# Substitutions in a nanobody against the thioesterase PaaI

The target was acyl-coenzyme A thioesterase PaaI from unclassified Lentisphaerota, possibly a single domain of it.

Target sequence: MPVDYEAKKAFLNENDTFAKANGIRLEVLREGYAEAVLEANENSLNGLRTIQGGAIFTVADFAFAGGANSWGEKCIAMSAGIAFVRPGTGKVLRAVAKAVNKGRRSCLFDVEVFDEQTKLVAKVSFTGFFYEK

Starting nanobody, numbered sequentially along the chain: QVQLVESGGGLVQAGGSLRLSCAASGFTSDPYYPHWYRQAPGKEREWVAAIAIYSGSTHYADSVKGRFTISRDNAKNTVYLQMNSLKPEDTAVYYCNVKIILVGEGVREYWGQGTQVTVSS

The two are predicted to dock like this:
Amino acid sequence: MPVDYEAKKAFLNENDTFAKANGIRLEVLREGYAEAVLEANENSLNGLRTIQGGAIFTVADFAFAGGANSWGEKCIAMSAGIAFVRPGTGKVLRAVAKAVNKGRRSCLFDVEVFDEQTKLVAKVSFTGFFYEK
Amino acid sequence: QVQLVESGGGLVQAGGSLRLSCAASGFTSDPYYPHWYRQAPGKEREWVAAIAIYSGSTHYADSVKGRFTISRDNAKNTVYLQMNSLKPEDTAVYYCNVKIILVGEGVREYWGQGTQVTVSS
């Protein structure tokens, strides 16, 4: 049965209260692919008034969560590695997640985070674990 | 090969409107992110607006927010910039720019040749 990606996107956006509270939402969800957006506010900034590294990671993590749960199996992050390339000096970040590999019990995603001018802010590698079915 | 052609520039009085078009060809199914930039003589090129093609989400520089609207017609592979309430400081060559994100491989970037917008007082 095909996954209803609009319904799953709506569900994730409504029920991930941490992402919602931090101005983060999924905008695109497809098989093994997702885009999440962070709209920065005062609570998103570090002491240098750029977007806090944890906020950058969180928008990447939410994009990963969308993509990793796109196959109808429950998935949780097992590991992540992040490299920060540019400071987040704008008001918006877009995380783009794409599956590199999907196995029976695991997956690997590349996630890249961009500012509103589509300049690379961070690269993140995720592994996921399918813990039911 | 992606190619971009801008049109719709011209001379207009302050307070007026113009609509710029960017016709694109050679696109693949990869996600792409059109932008408008502008450059006044002797100034650095500045970013104006962006649209994410998959979601339709739009973003604007503070200097144009509320006055300019970026939009798309996917059937025509065309991106528009509607410019309202134009001011003399909006005078510039306007460039269409498209970025294609190839996750894990990098970003491909393409530029048009530009179209002149002149706003007289």

All structures and binding changes here came from computational predictions of the interface, not from measurements.

## His59 to Lys and Val103 to Tyr

Predicted affinity fell sharply versus the starting nanobody, the first incumbent. In CDR2, His59 had rested against target Val92 and Glu116, while CDR3's Val103 had nestled among target Val96, Lys98, Asp110 and Glu112. A tyrosine may have been too bulky there, but the mutant had no reliable pose to show it.

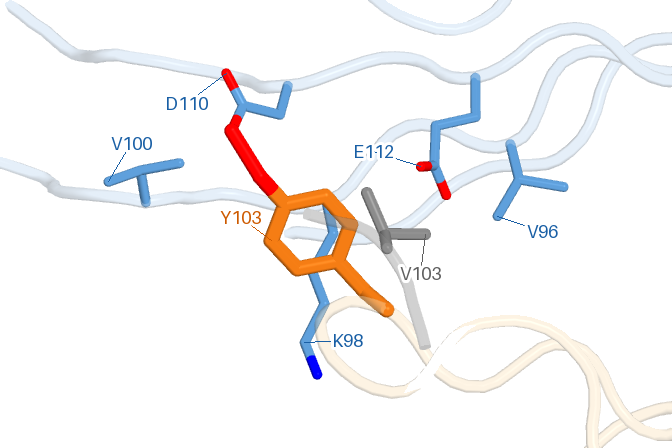
Val103 to Tyr near target Val96, Lys98, Asp110 and Glu112, with the old side chain gray, the new one orange and target residues blue. Only one of the repeated predictions is pictured each time, with dashes for its possible hydrogen bonds; the text follows the consensus of the predictions, so the two can differ.

## Pro31 to Thr and Ala50 to Ile

These substitutions rendered the binder more potent in the model. In CDR1, Thr31 only grazed target Tyr33, where proline had packed, and Ile50 in CDR2 made little contact. Elsewhere, binder Tyr37 and Lys99 gained hydrogen bonds to target Gln117, so the benefit may have been indirect. Both substitutions were carried forward.

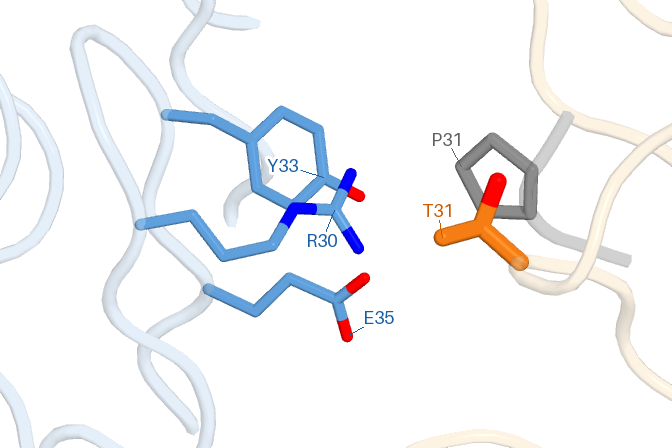
Pro31 to Thr beside target Arg30, Tyr33 and Glu35.

## Ser55 to Gln and Gly104 to Asn

In this binder, the pair greatly reduced predicted binding and left the pose uncertain. Ser55 in CDR2 had hydrogen-bonded to target Glu27, and the backbone of Gly104 in CDR3 to target Glu112. Either bond might have depended on a small residue.

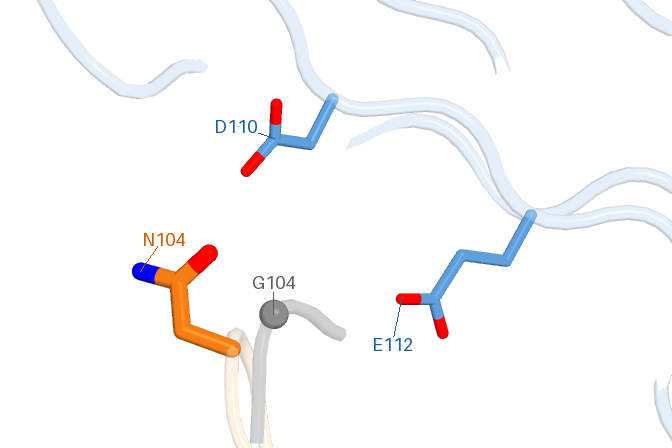
Gly104 to Asn near target Asp110 and Glu112, with the mutant laid onto the incumbent's pose.

## Lys99 to Tyr and Val107 to Ile

Modelled recognition of the target was much poorer, and no dependable pose emerged. Within CDR3, Lys99 had bonded to the backbone of target Gln117, and Val107 had leaned on target Phe114. A rigid ring in place of flexible lysine was the more drastic change, though either could have been responsible.

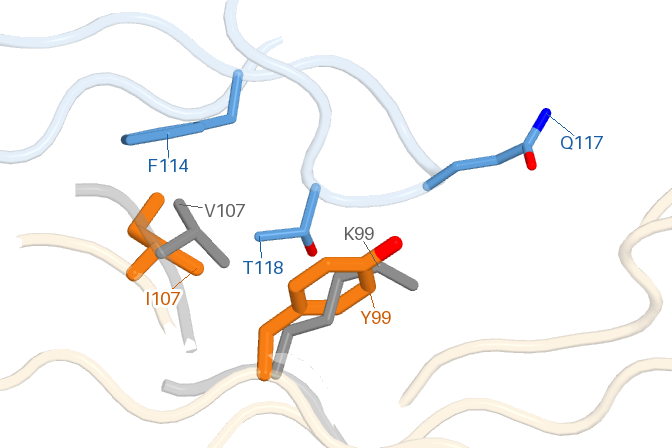
Lys99 to Tyr and Val107 to Ile near target Phe114, Gln117 and Thr118, with the mutant laid onto the incumbent's pose.

## Ile101 to Met and Gly104 to Ile

Predicted affinity dropped far below the incumbent's, and the model could not settle on a placement. Ile101 in CDR3 had packed against target Phe114 and Thr118. Gly104 had now been replaced in two poor mutants, hinting that the loop needed glycine's backbone freedom, although neither tested it alone.

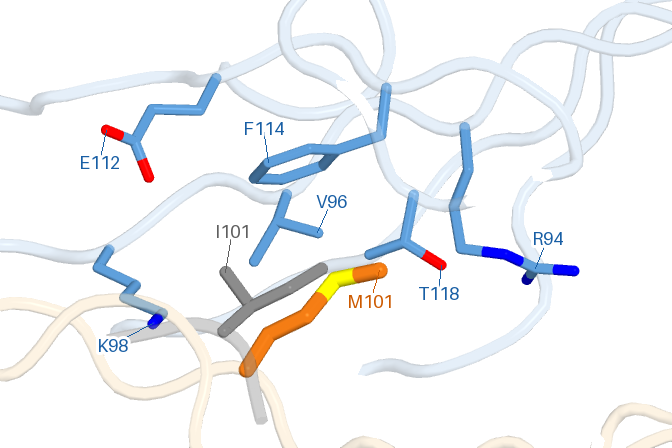
Ile101 to Met among target Val96, Glu112, Phe114 and Thr118.

## Thr31 to Pro and Val107 to Ile

This combination left the binder about as potent in the prediction, and the incumbent stayed. Pro31 and binder Tyr54 regained their packing on target Tyr33, while Ile107 met target Phe114 as valine had. With isoleucine apparently tolerated, Tyr99 became the likelier cause of the earlier loss.

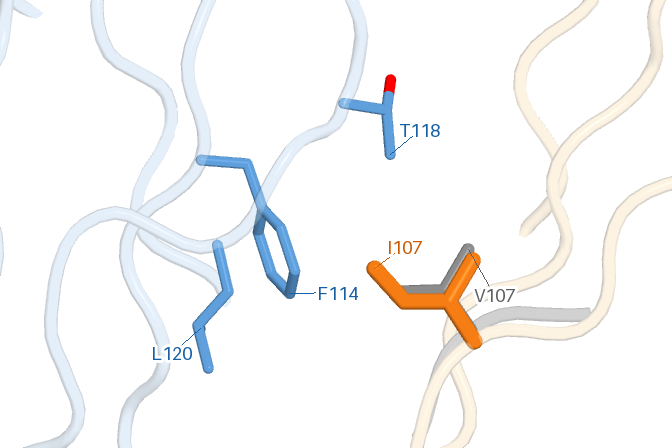
Val107 to Ile beside target Phe114, Thr118 and Leu120.

## Ser55 to Arg and Val103 to Pro

Together these cut predicted binding steeply. Arginine might have paired with target Glu27, but it is far longer than the serine that bonded there, and proline would have constrained CDR3 near target Glu112. Without a trustworthy pose, both explanations remained guesses.

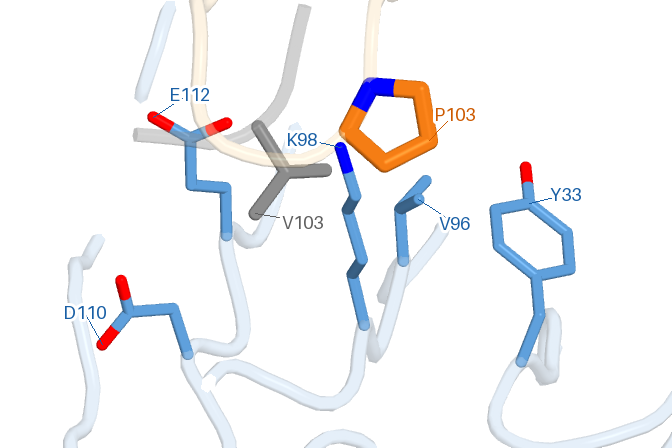
Val103 to Pro near target Val96, Lys98, Asp110 and Glu112.

## Ala52 to Arg and Ser57 to Lys

Computed recognition was far poorer in this CDR2 mutant. Where alanine had made little contact, Arg52 formed salt bridges with target Glu27 and Glu39. Lys57 also paired with Glu39, but gave up serine's bond to Glu27 and approached the like-charged target Arg25. Binder Tyr37 lost its hold on target Gln117, suggesting that the long side chains disturbed the wider fit.

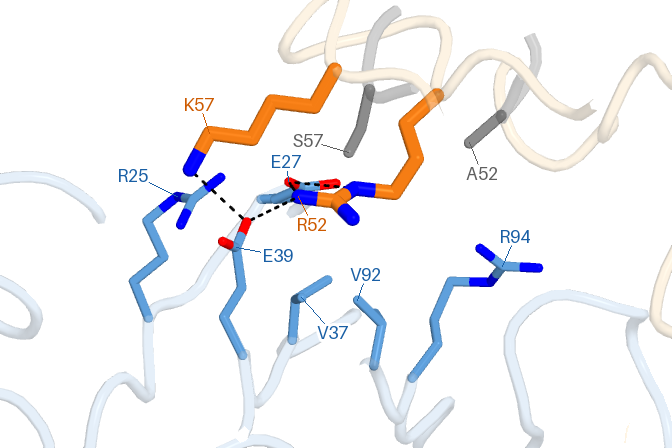
Ala52 to Arg and Ser57 to Lys near target Arg25, Glu27 and Glu39.

## Ser57 to Glu and His59 to Asp

Predicted affinity was greatly diminished. Glu57 bridged to target Arg25 but sat near the acidic Glu27 and Glu39, while Asp59 traded packing on target Val92 for a position near acidic Glu116. Binder Tyr37 again lost target Gln117. With both charges on this patch of target, either charge at binder position 57 seemed to meet repulsion.

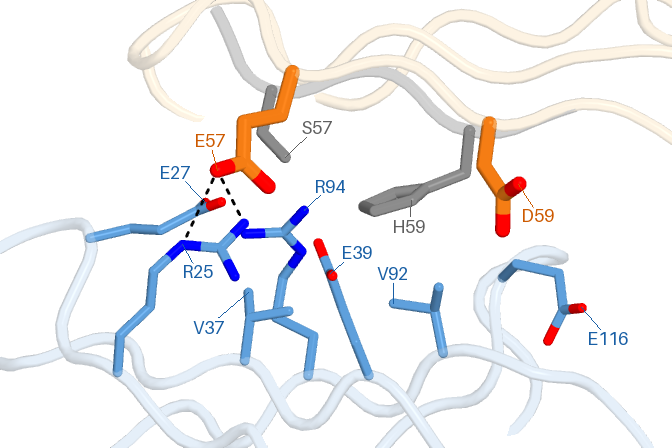
Ser57 to Glu and His59 to Asp near target Arg25, Glu27, Glu39, Val92 and Glu116.

## Tyr54 to Pro and Lys99 to Arg

These made the binder neither clearly more nor less potent in the model, so neither was kept. In CDR2, Pro54 held onto target Val28 but lost tyrosine's contact with Arg30. Arg99 preserved the bond to the backbone of target Gln117, despite nearing the positive Lys119. An aromatic ring at binder position 54 appeared dispensable.

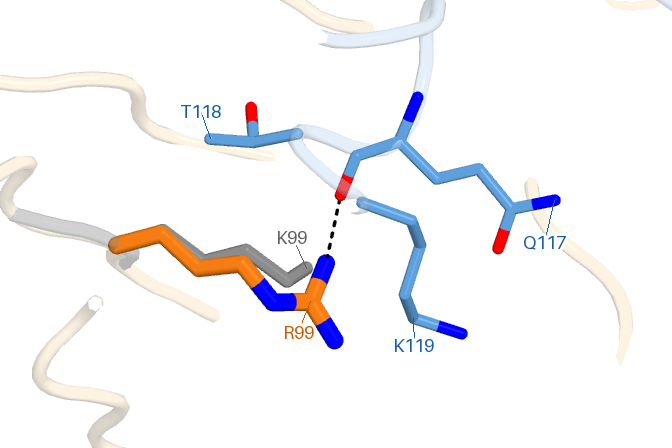
Lys99 to Arg beside target Gln117, Thr118 and Lys119.

## Asp30 to Asn and Tyr54 to Gln

In this mutant, predicted binding was heavily reduced. Asp30 in CDR1 had formed a salt bridge with target Arg30, whereas neutral asparagine found no lasting contact. Gln54 packed only on target Val28, as the tolerated proline had, which pointed toward the lost bridge without clearing glutamine.

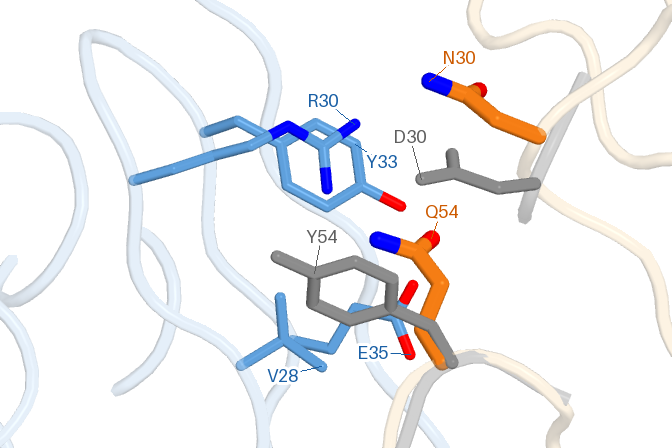
Asp30 to Asn and Tyr54 to Gln near target Val28, Arg30, Tyr33 and Glu35.

## Ser55 to Leu and Ser57 to Thr

Recognition was predicted to be much poorer, with no convincing pose. Both serines had hydrogen-bonded to target Glu27. Leucine cannot offer that side-chain bond, and threonine keeps the hydroxyl but adds a methyl, so lost bonding or crowding could have contributed.

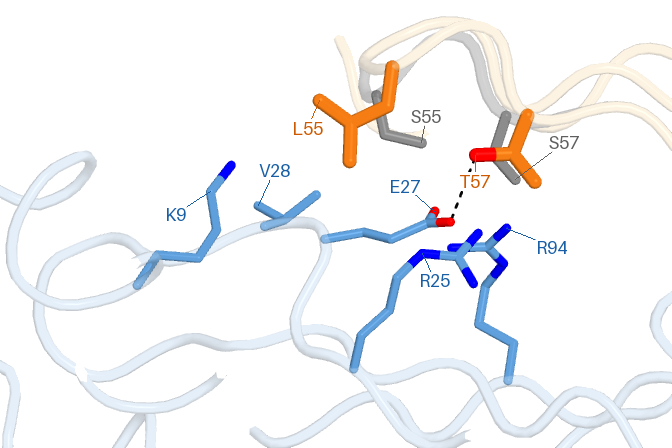
Ser55 to Leu and Ser57 to Thr around target Arg25, Glu27, Val28 and Arg94.

## Asp30 to Ser and Val103 to Pro

Modelled affinity fell well below the incumbent's. Ser30 did not replace the salt bridge to target Arg30. Pro103 kept only target Lys98 from valine's cluster, and neighboring Gly104 lost its backbone bond to target Glu112. With both CDR1 and CDR3 losing contacts, the cost could not be divided between them.

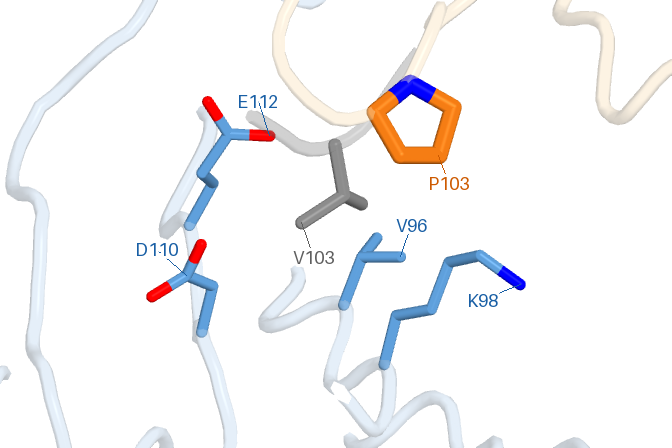
Val103 to Pro beside target Val96, Lys98, Asp110 and Glu112.

## Thr31 to Ser and Tyr54 to Leu

These substitutions rendered the binder more potent by prediction. Ser31 hydrogen-bonded to target Tyr33 and Glu35, which threonine had only brushed, perhaps because the unbranched side chain could aim its hydroxyl more freely. Leu54 maintained the packing on target Val28 and Arg30. Their separate contributions were unknown, and both entered the new incumbent.

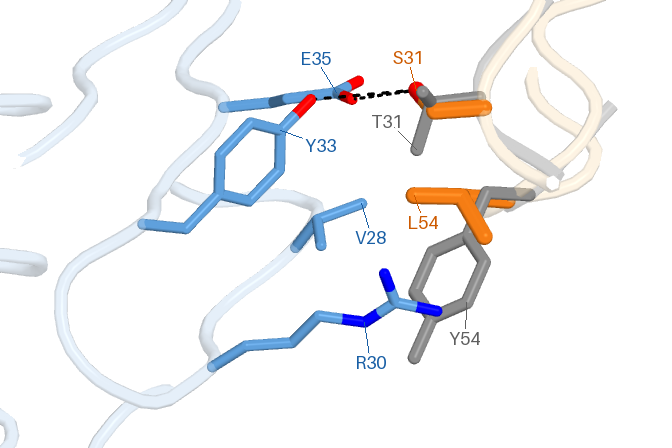
Thr31 to Ser and Tyr54 to Leu against target Val28, Arg30, Tyr33 and Glu35.

## Ala52 to Phe and Leu54 to Tyr

In this binder, the two aromatics sharply lowered predicted binding. Phe52 added packing on target Val92 and Arg94, but Tyr54 missed target Arg30, binder Ser57 lost target Glu27, and binder Tyr37 lost target Gln117. As with arginine earlier, bulk at position 52 may have shifted the binder at the expense of established contacts.

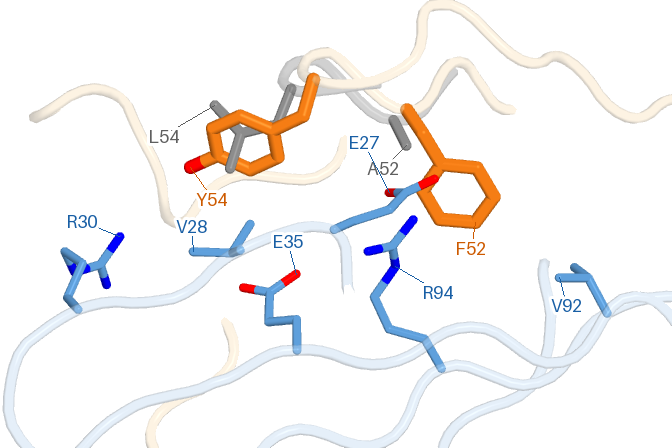
Ala52 to Phe and Leu54 to Tyr near target Glu27, Val28, Arg30, Val92 and Arg94, with the incumbent laid onto the mutant's pose.

## Asp30 to Ser and Leu54 to Tyr

Computed recognition was far poorer. Tyr54 made richer contacts than leucine, reaching target Tyr33 and hydrogen-bonding to target Arg30, but Ser30 lacked aspartate's salt bridge to that arginine. Every mutant without Asp30 had fared badly, suggesting its charge mattered, though it was never changed alone.

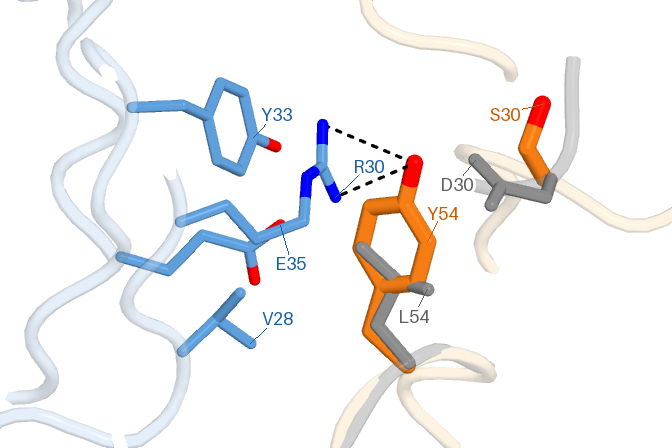
Asp30 to Ser and Leu54 to Tyr near target Val28, Arg30, Tyr33 and Glu35.

## Leu54 to Ser and Ile101 to Val

Predicted affinity declined steeply. Ser54 exchanged packing on target Val28 and Arg30 for a hydrogen bond to Glu35, while the shorter Val101 kept target Phe114 but no longer reached Thr118. The new polar contact apparently could not repay the lost packing.

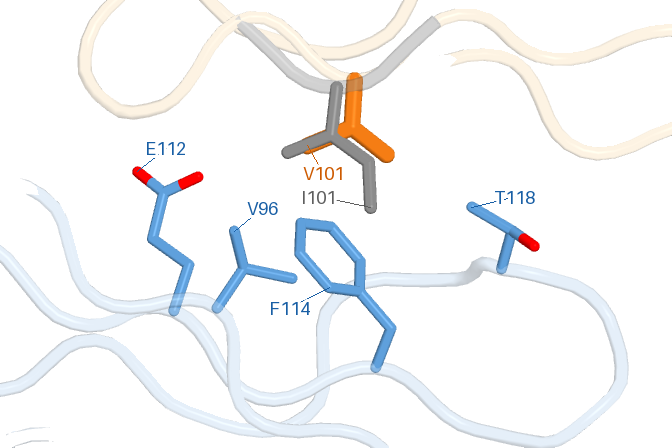
Ile101 to Val beside target Val96, Glu112, Phe114 and Thr118.

## Val103 to Ala and Val107 to Ala

Trimming both valines made the binder less potent in the model. Ala103 only skimmed target Lys98 and Glu112, Ala107 scarcely reached target Phe114, and binder Gly104 lost its bond to Glu112. The valines probably supplied packing while holding CDR3 in position.

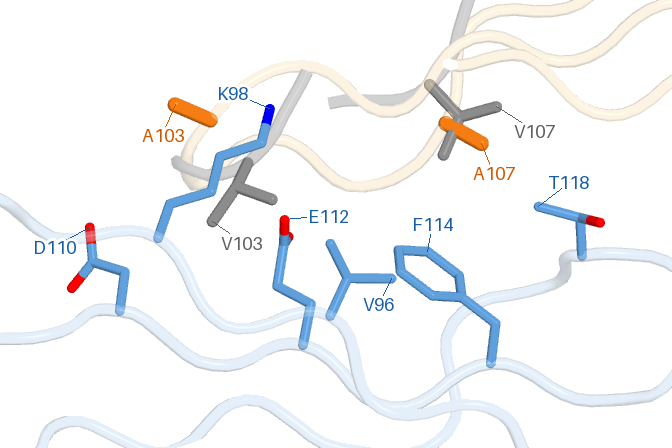
Val103 to Ala and Val107 to Ala near target Val96, Lys98, Asp110, Glu112, Phe114 and Thr118.

## What the target wants from a binder

The best design carried Pro31 to Ser, Ala50 to Ile and Tyr54 to Leu. It had a confidently modelled interface and was predicted to bind far better than the start.

Final sequence: QVQLVESGGGLVQAGGSLRLSCAASGFTSDSYYPHWYRQAPGKEREWVAIIAILSGSTHYADSVKGRFTISRDNAKNTVYLQMNSLKPEDTAVYYCNVKIILVGEGVREYWGQGTQVTVSS

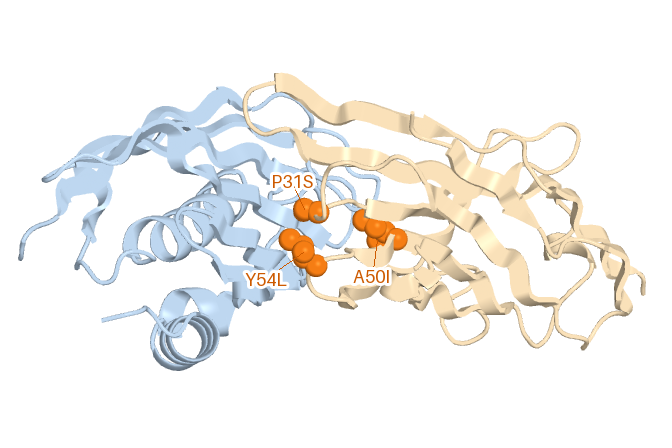
The final complex, with the target pale blue, the binder pale orange and the side chains that differ from the start as orange spheres.

Since substitutions came in pairs, individual preferences remained inferences. In CDR1, the predictions favored an acidic Asp30 facing target Arg30 and a small hydroxyl at position 31 for target Tyr33 and Glu35. In CDR2, they favored a small residue at 52, nonpolar packing from 54 on target Val28, serines at 55 and 57 for target Glu27, and His59 against target Val92.

In CDR3, they favored medium-sized branched hydrophobes at 101, 103 and 107 across the strands bearing target Val96 and Phe114, with Gly104 bonding to target Glu112. A long basic residue at 99 suited the backbone of target Gln117, a residue also held by framework Tyr37 in the best designs.

The predictions disfavored bulk at binder positions 52 and 55, charge at 57, loss of Asp30 or Gly104, and proline or trimmed side chains in the CDR3 packing patch. New salt bridges or extra packing did not pay when established contacts were lost along the way.